# Interface chemistry of a minibinder against a flavodoxin-like protein

## The starting design and its site

The starting design is a three-helix minibinder of 73 residues, modelled against a flavodoxin-like domain-containing protein from Bacilli. All structures here are computed, and each effect comes from comparing predicted interfaces rather than from measurement.

Target sequence: MNNIAVIYQSHYGTTQKYAEWIAQALDADLLNRKKVSVSDLSQYDMIIYGGGLYAGGLLGIDLVSKSKFKHLVVFTVGLADPKLMDYAEIMAKAFQNQAYQPDQVYHFRGGIDYPKLSFLHRSLMTLLKKTVEKKSDSEISAEGKAILETYGQKVDFIDKEVLIPLLTYVKEILA

Starting design: NDDKREIQRLIRAAIGLAREELSKVDDPESDEAILLRALIATLQRFLEHVTNDAASSIIDRDVDQIFRIPEAM

Computed backbone of the complex, before any changes:
């Protein structure tokens, strides 16, 4: 049997939910990024890292961006619709060394529970809404549309079916 | 104008809250501390750009950097 680790870092739990489903589907170890070091990872045939998008990057990505692994899969979780997003800059900042690129990258949509936001995150949402609310629809980025669409609400965009390509890839590689 | 002043107020409030969160982090080399410092730096540049009436393309870039908020939580 192949050893697989699914590692996550999440502020509010949506990245964790995807990581839990992936680990269950693959019979993988589920590890919290905050409780693991790079030396703990050498035993695994496959590393699957899930990071939430956060100001300027991916939470905890330095765990997997500075070493070579047998196989590395990365997924992101964000509020914006992945079909409308451009992830090129985010991924370039995360994986600057060409030798340490992931095998595959997947982008999933999370959600928001506005009442559960910290004061900081609520303050950021208010600021961001104020800056985009006067723009025309054609001027608003995918992120801005997500903010306006969900402001003040509890919305869950989590979808198990978006995992199928990731699960298929992992099963094919490790077969 | 009123929108500019409101945006400046909101940026300053966000900076204050981010500094408060940073003060609670025990390990200054942790990922959380690094990201909070990056967020504060981004907010400070945004405040400068808004204050100086920077071009909309510059403002949009600042906003995009901030919008990379987590999963969105």
């Amino acid at each position: 049997m192949n050893n697989i680790a699914v590692i996550y870092q999440s502020h509010y739990g949506t990245t964790q939910k995807y990581a839990e489903w992936i680990a269950q589907a693959l019979d993988a170890d589920l590890l919290n990024r905050k409780k693991v070091s790079v030396s703990d990872l050498s035993q695994y045939d496959m590393i699957i890292y899930g990071g939430g998008l956060y100001a300027g990057g991916l939470l905890g990505i330095d765990l997997v961006s500075k070493s070579k692994f047998k196989h590395l899969v990365v997924f992101t979780v964000g509020l914006a619709d992945p079909k409308l997003m451009d992830y090129a800059e985010i991924m370039a900042k995360a994986f600057q060394n060409q030798a340490y690129q992931p095998d595959q990258v997947y982008h999933f949509r999370g959600g928001i529970d506005y009442p559960k936001l910290s004061f900081l995150h609520r303050s950021l949402m208010t600021l961001l809404k104020k800056t985009v609310e006067k723009k025309s629809d054609s001027e608003i980025s995918a992120e801005g549309k997500a903010i306006l669409e969900t402001y003040g609400q509890k919305v869950d965009f989590i979808d198990k079916e978006v995992l199928i390509p990731l699960l298929t890839y992992v099963k094919e590689i490790l077969a | 104008n009123d929108d500019k002043r409101e945006i400046q107020r909101l940026i300053r409030a966000a900076i204050g809250l981010a500094r408060e969160e940073l003060s609670k982090v025990d390990d200054p080399e942790s990922d959380e501390a690094i990201l909070l410092r990056a967020l504060i730096a981004t907010l400070q540049r945004f405040l400068e750009h808004v204050t100086n009436d920077a071009a909309s393309s510059i403002i949009d870039r600042d906003v995009d950097q901030i919008f990379r908020i987590p999963e969105a939580m």

The binder gathers around a largely hydrophobic target helix. Its first helix runs along target Phe119, Leu120, Leu127 and Lys130. Its second meets Leu124, Leu127 and Thr131, as well as Tyr54 in a neighbouring target loop, and its third covers Leu128 and reaches Glu143 and Ile147. Salt bridges join binder Asp3 to target Lys130 and Lys134, binder Asp31 to target Arg33, and binder Asp60 to target Lys135.

## Along the target's hydrophobic helix

The first candidate, L10N, is a far poorer predicted binder than the starting design. Binder Leu10, in the first helix, rests against target Thr126, Leu127 and Lys130, whereas the asparagine variant cannot be placed reliably. A polar amide probably pays for shedding water here without replacing the leucine's nonpolar contact.

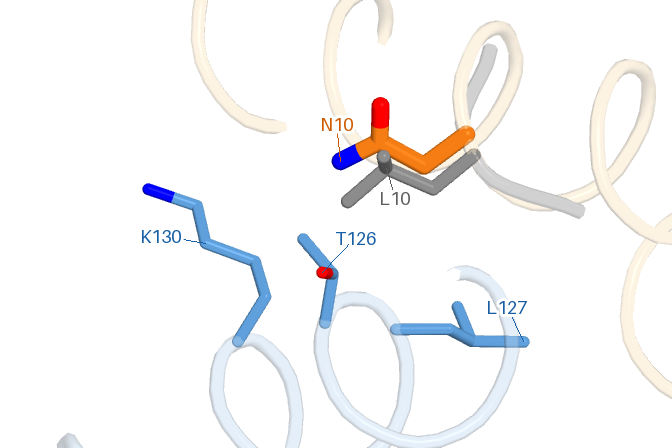
L10N laid onto the earlier design's pose, with the old side chain gray, the new one orange, and target Thr126, Leu127 and Lys130 blue. The close-ups each come from a single predicted structure, whose polar contacts are dashed; the text goes by what most predictions agree on, which may be fewer bonds.

F67L outperforms the starting design in silico and becomes the running best. In the binder's third helix, Phe67 lies against target Leu128, Glu143 and Ile147. Leucine keeps these partners and adds Met125, while binder Ile34 gains contact with target Tyr54. The smaller, branched side chain may fit this aliphatic surface better than a flat ring.

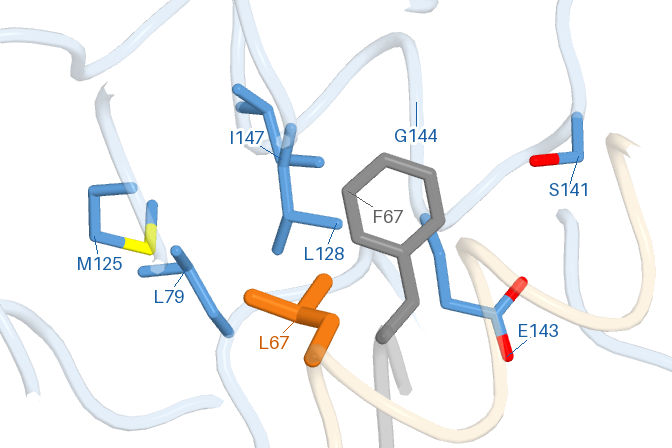
F67L among target Leu79, Met125, Leu128, Glu143 and Ile147.

## The third helix and the C-terminus

I59L brings a predicted loss against the running best. Binder Ile59 only grazes target Thr131, and leucine finds no lasting partner. Elsewhere, binder Ile34 leaves target Tyr54, binder Val63 leaves target Leu128, and binder Asp31 comes near the like-charged target Asp62. The change in branching may alter how the whole bundle sits.

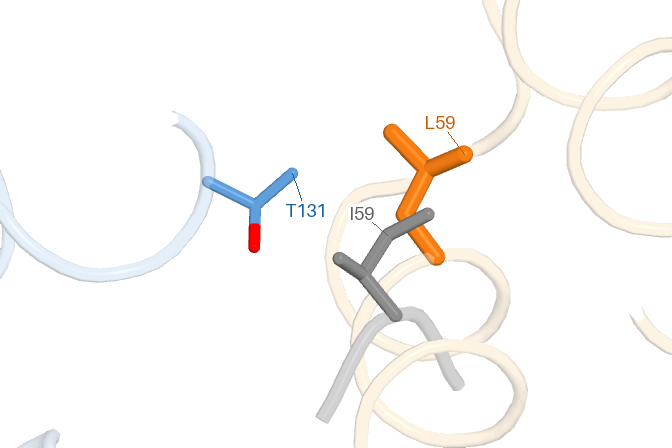
I59L beside target Thr131.

With M73Q, the design underperforms in silico by a wide margin. In the running best, the binder's terminal Met73 merely brushes target Tyr12, Gly13, Gly111 and Ile112, yet glutamine leaves the binding mode uncertain. Nonpolar character may matter, but such light contacts do not explain so large an effect.

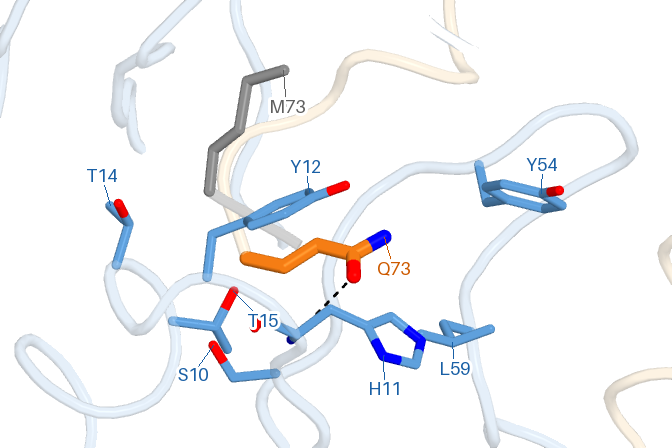
M73Q with target residues including His11, Tyr12, Tyr54 and Leu59.

S56Q gives a poorer predicted binder. Ser56, in the binder's third helix, hydrogen-bonds to target Lys135, while glutamine holds no consistent contact, perhaps because its polar group sits too far out. Binder Ile34 and Ala38 also lose target Tyr54, and binder Val63 loses target Leu128.

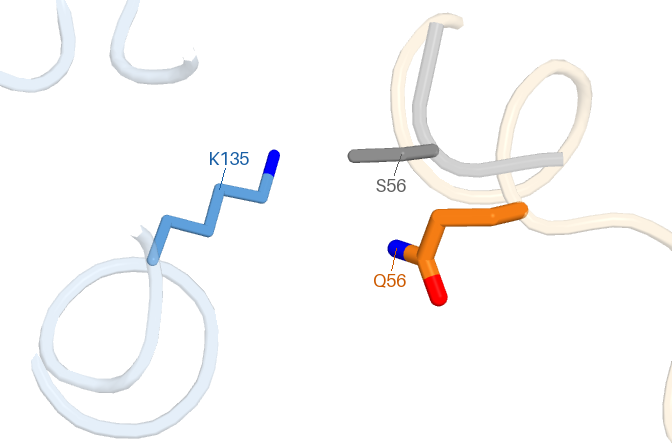
S56Q beside target Lys135.

## The first helix and the target's lysines

E6I produces a large predicted loss. Binder Glu6 lies against target Lys130, and with isoleucine no dependable arrangement of the complex emerges. Although the pair is not modelled as a salt bridge, a flexible acid plausibly suits this positive surface, and the helix, better than a β-branched hydrocarbon.

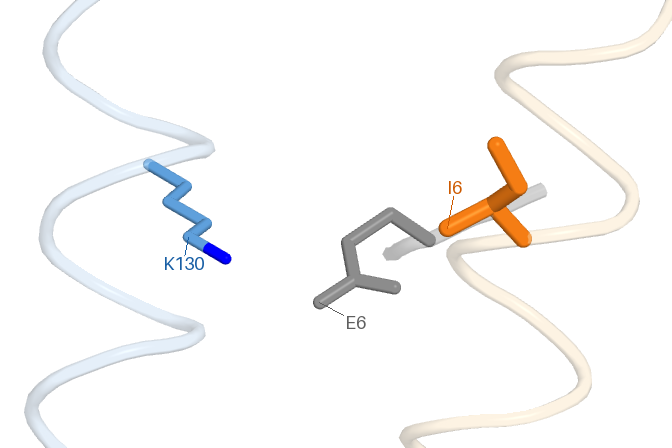
E6I with target Lys130.

The candidate I7N is a much poorer predicted binder. Binder Ile7 also presses on target Lys130, and the asparagine variant has no well-defined placement. Lysine carries a long hydrocarbon stem beneath its charge, which isoleucine can probably cover better than a small amide can.

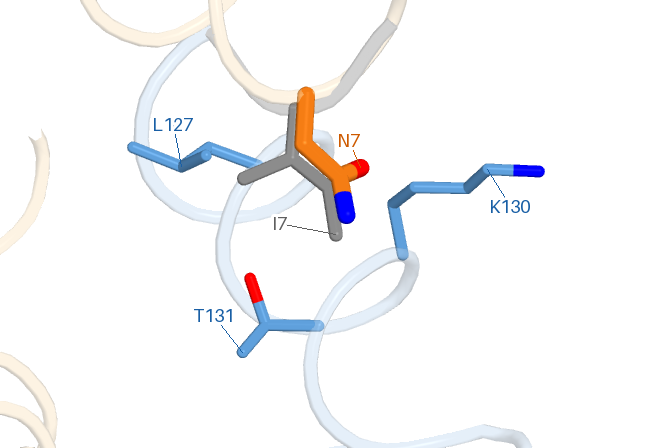
I7N laid onto the earlier design's pose, near target Leu127, Lys130 and Thr131.

D3E underperforms the running best in silico. Binder Asp3 touches target Lys130 and forms salt bridges with both Lys130 and Lys134, whereas glutamate engages only Lys134. The charge is unchanged, so the added length is the likely cause. New contacts of binder Pro70 with target Gly52 and Leu53, and of binder Ala72 with target Gly111, do not compensate.

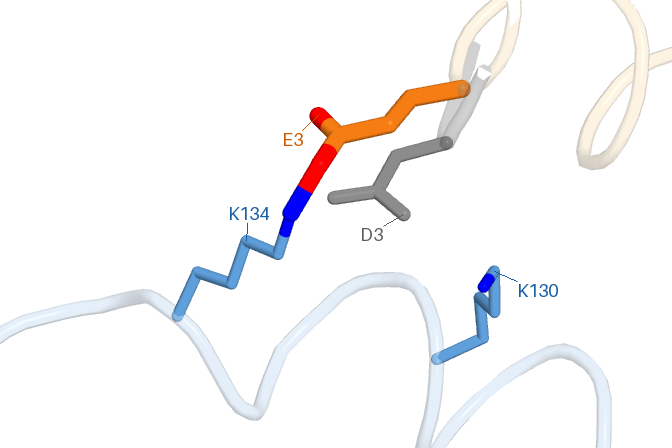
D3E with target Lys130 and Lys134.

## Around the target's Glu143

D64G yields a predicted gain and joins F67L in the running best. Binder Asp64, in the third helix, hydrogen-bonds to target Ser141 but also holds its negative charge against target Glu143. Glycine scarcely reaches Glu143, and binder Asp60 now contacts Ser141. Relief of repulsion seems to outweigh both the lost hydrogen bond and glycine's usual cost in a helix.

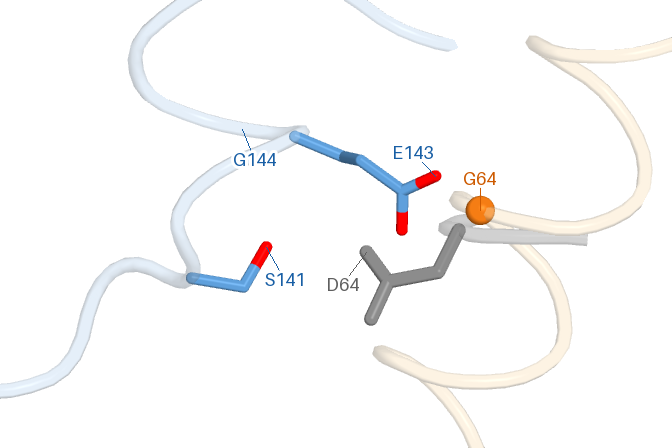
D64G near target Ser141, Glu143 and Gly144.

## Around the target's Leu127 and Thr131

I7K underperforms severely in silico. Binder Ile7 leans on target Lys130, and with lysine the binder has no convincing position on the target. Charge repulsion may contribute, but the similar result with neutral asparagine points to lost hydrophobic packing as the shared cause.

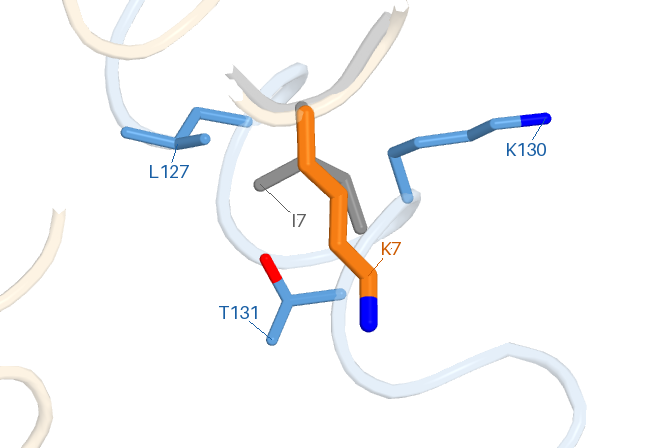
I7K laid onto the earlier design's pose, near target Leu127, Lys130 and Thr131.

A large predicted loss follows from F46I. Phe46, in the binder's second helix, covers target Leu127 and Thr131, and isoleucine holds neither. The binder shifts, separating its Asp31, Ala38 and Ser56 from target Leu59, Tyr54 and Lys135, respectively. Hydrophobicity alone appears insufficient here without the reach of the ring.

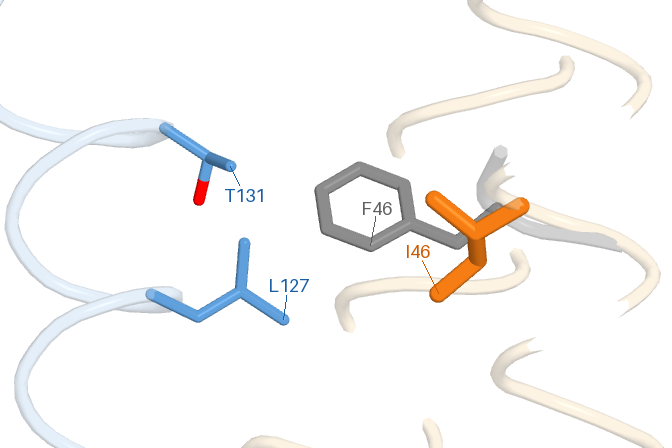
F46I with target Leu127 and Thr131.

## The binder's loop and tail

The candidate D26G is a better predicted binder, and the mutation is carried forward with F67L and D64G. Neither residue at this binder loop position keeps contact with the target. Binder Arg61 even loses a salt bridge to target Glu89, and binder Ile69 parts from target Tyr54, so the contacts do not explain the gain. Glycine may ease the turn between the first two helices.

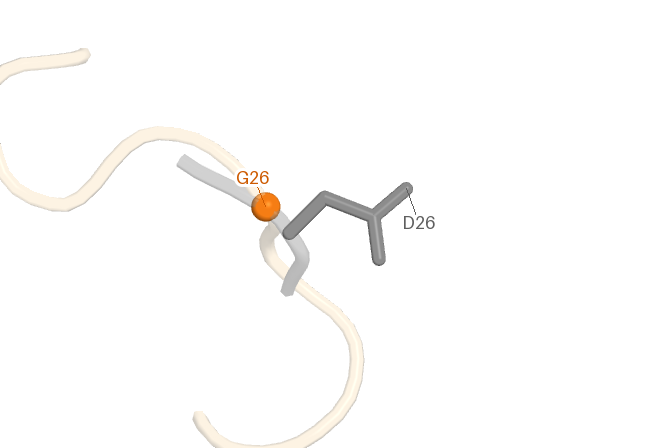
D26G, with no target residue close enough to be drawn.

M73R makes the design a far poorer predicted binder. Binder Met73 now rests on target His121, and the arginine variant cannot be positioned with confidence. Together with the glutamine result, this suggests that the tail needs a nonpolar side chain rather than simply a long one.

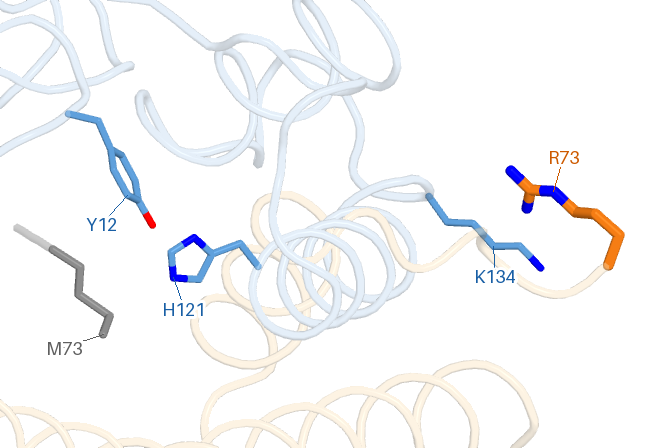
M73R laid onto the earlier design's pose, with target Tyr12, His121 and Lys134.

## Toward either end of the first helix

L17N leaves predicted binding essentially unchanged, and the running best keeps its leucine. Binder Leu17 touches target Phe119 and Leu120, while asparagine retains only Phe119. The Leu120 contact seems dispensable, possibly because binder Ala18, Glu21 and Leu39 also cover that residue.

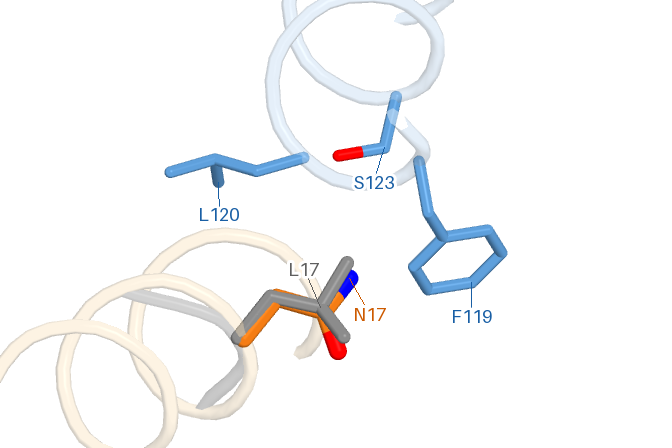
L17N near target Phe119, Leu120 and Ser123.

L17Y underperforms greatly in silico. Tyrosine keeps target Phe119 and Leu120 and adds Ser123, but binder Asp31 and Ile34 lose target Leu59 and Tyr54, respectively. Since the smaller asparagine is tolerated, bulk is the likelier problem, with the ring perhaps levering the second helix off the target loop.

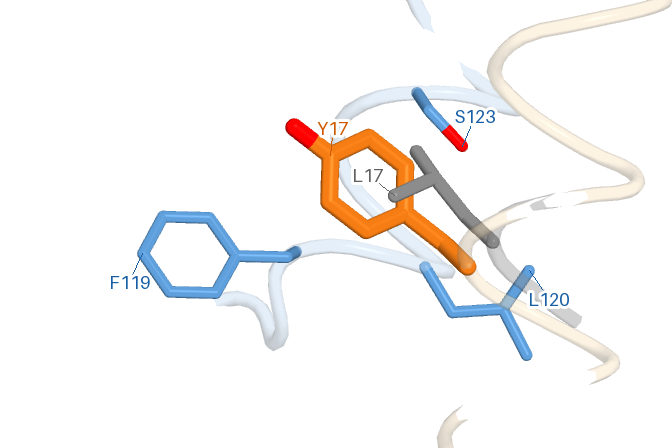
L17Y near target Phe119, Leu120 and Ser123.

D3N performs on a par with the running best in silico and is not retained. Binder Asp3 bridges to target Lys130 and Lys134, whereas asparagine simply touches Lys134. Binder Arg61 regains its salt bridge to target Glu89, which may offset the change. Set beside D3E, this suggests that short length matters more here than charge.

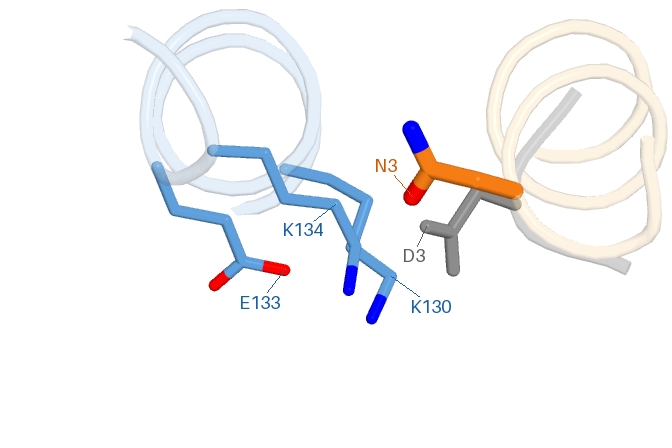
D3N with target Lys130, Glu133 and Lys134.

## The interface as a whole

The best design overall is D26G/D64G/F67L, a far better predicted binder than the starting design, with a confidently modelled interface.

Final sequence: NDDKREIQRLIRAAIGLAREELSKVGDPESDEAILLRALIATLQRFLEHVTNDAASSIIDRDVGQILRIPEAM

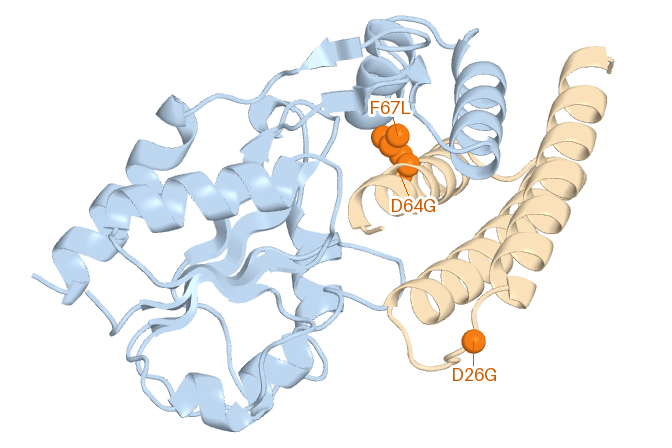
The whole final complex, with the target pale blue, the binder pale orange and the changes D26G/D64G/F67L as orange spheres.

The predictions favor a binder that covers the target helix from Phe119 to Val132 with well-fitted nonpolar side chains. Binder Ile7, Leu10 and Phe46 appear to carry the interface around target Leu127, Lys130 and Thr131, and leucine suits position 67 better than phenylalanine. The models also prefer isoleucine at binder position 59 and methionine at 73.

At the charged margins, they favor glutamate at binder position 6, a short aspartate or asparagine at 3, and serine at 56 facing target Lys135. Glycine is preferred to aspartate at 64, beside target Glu143, and for less evident reasons at 26. The changes the predictions disfavor most are polar or charged side chains at binder positions 7, 10 and 73, a branched hydrocarbon at 6, loss of the ring at 46, and a bulky ring at 17.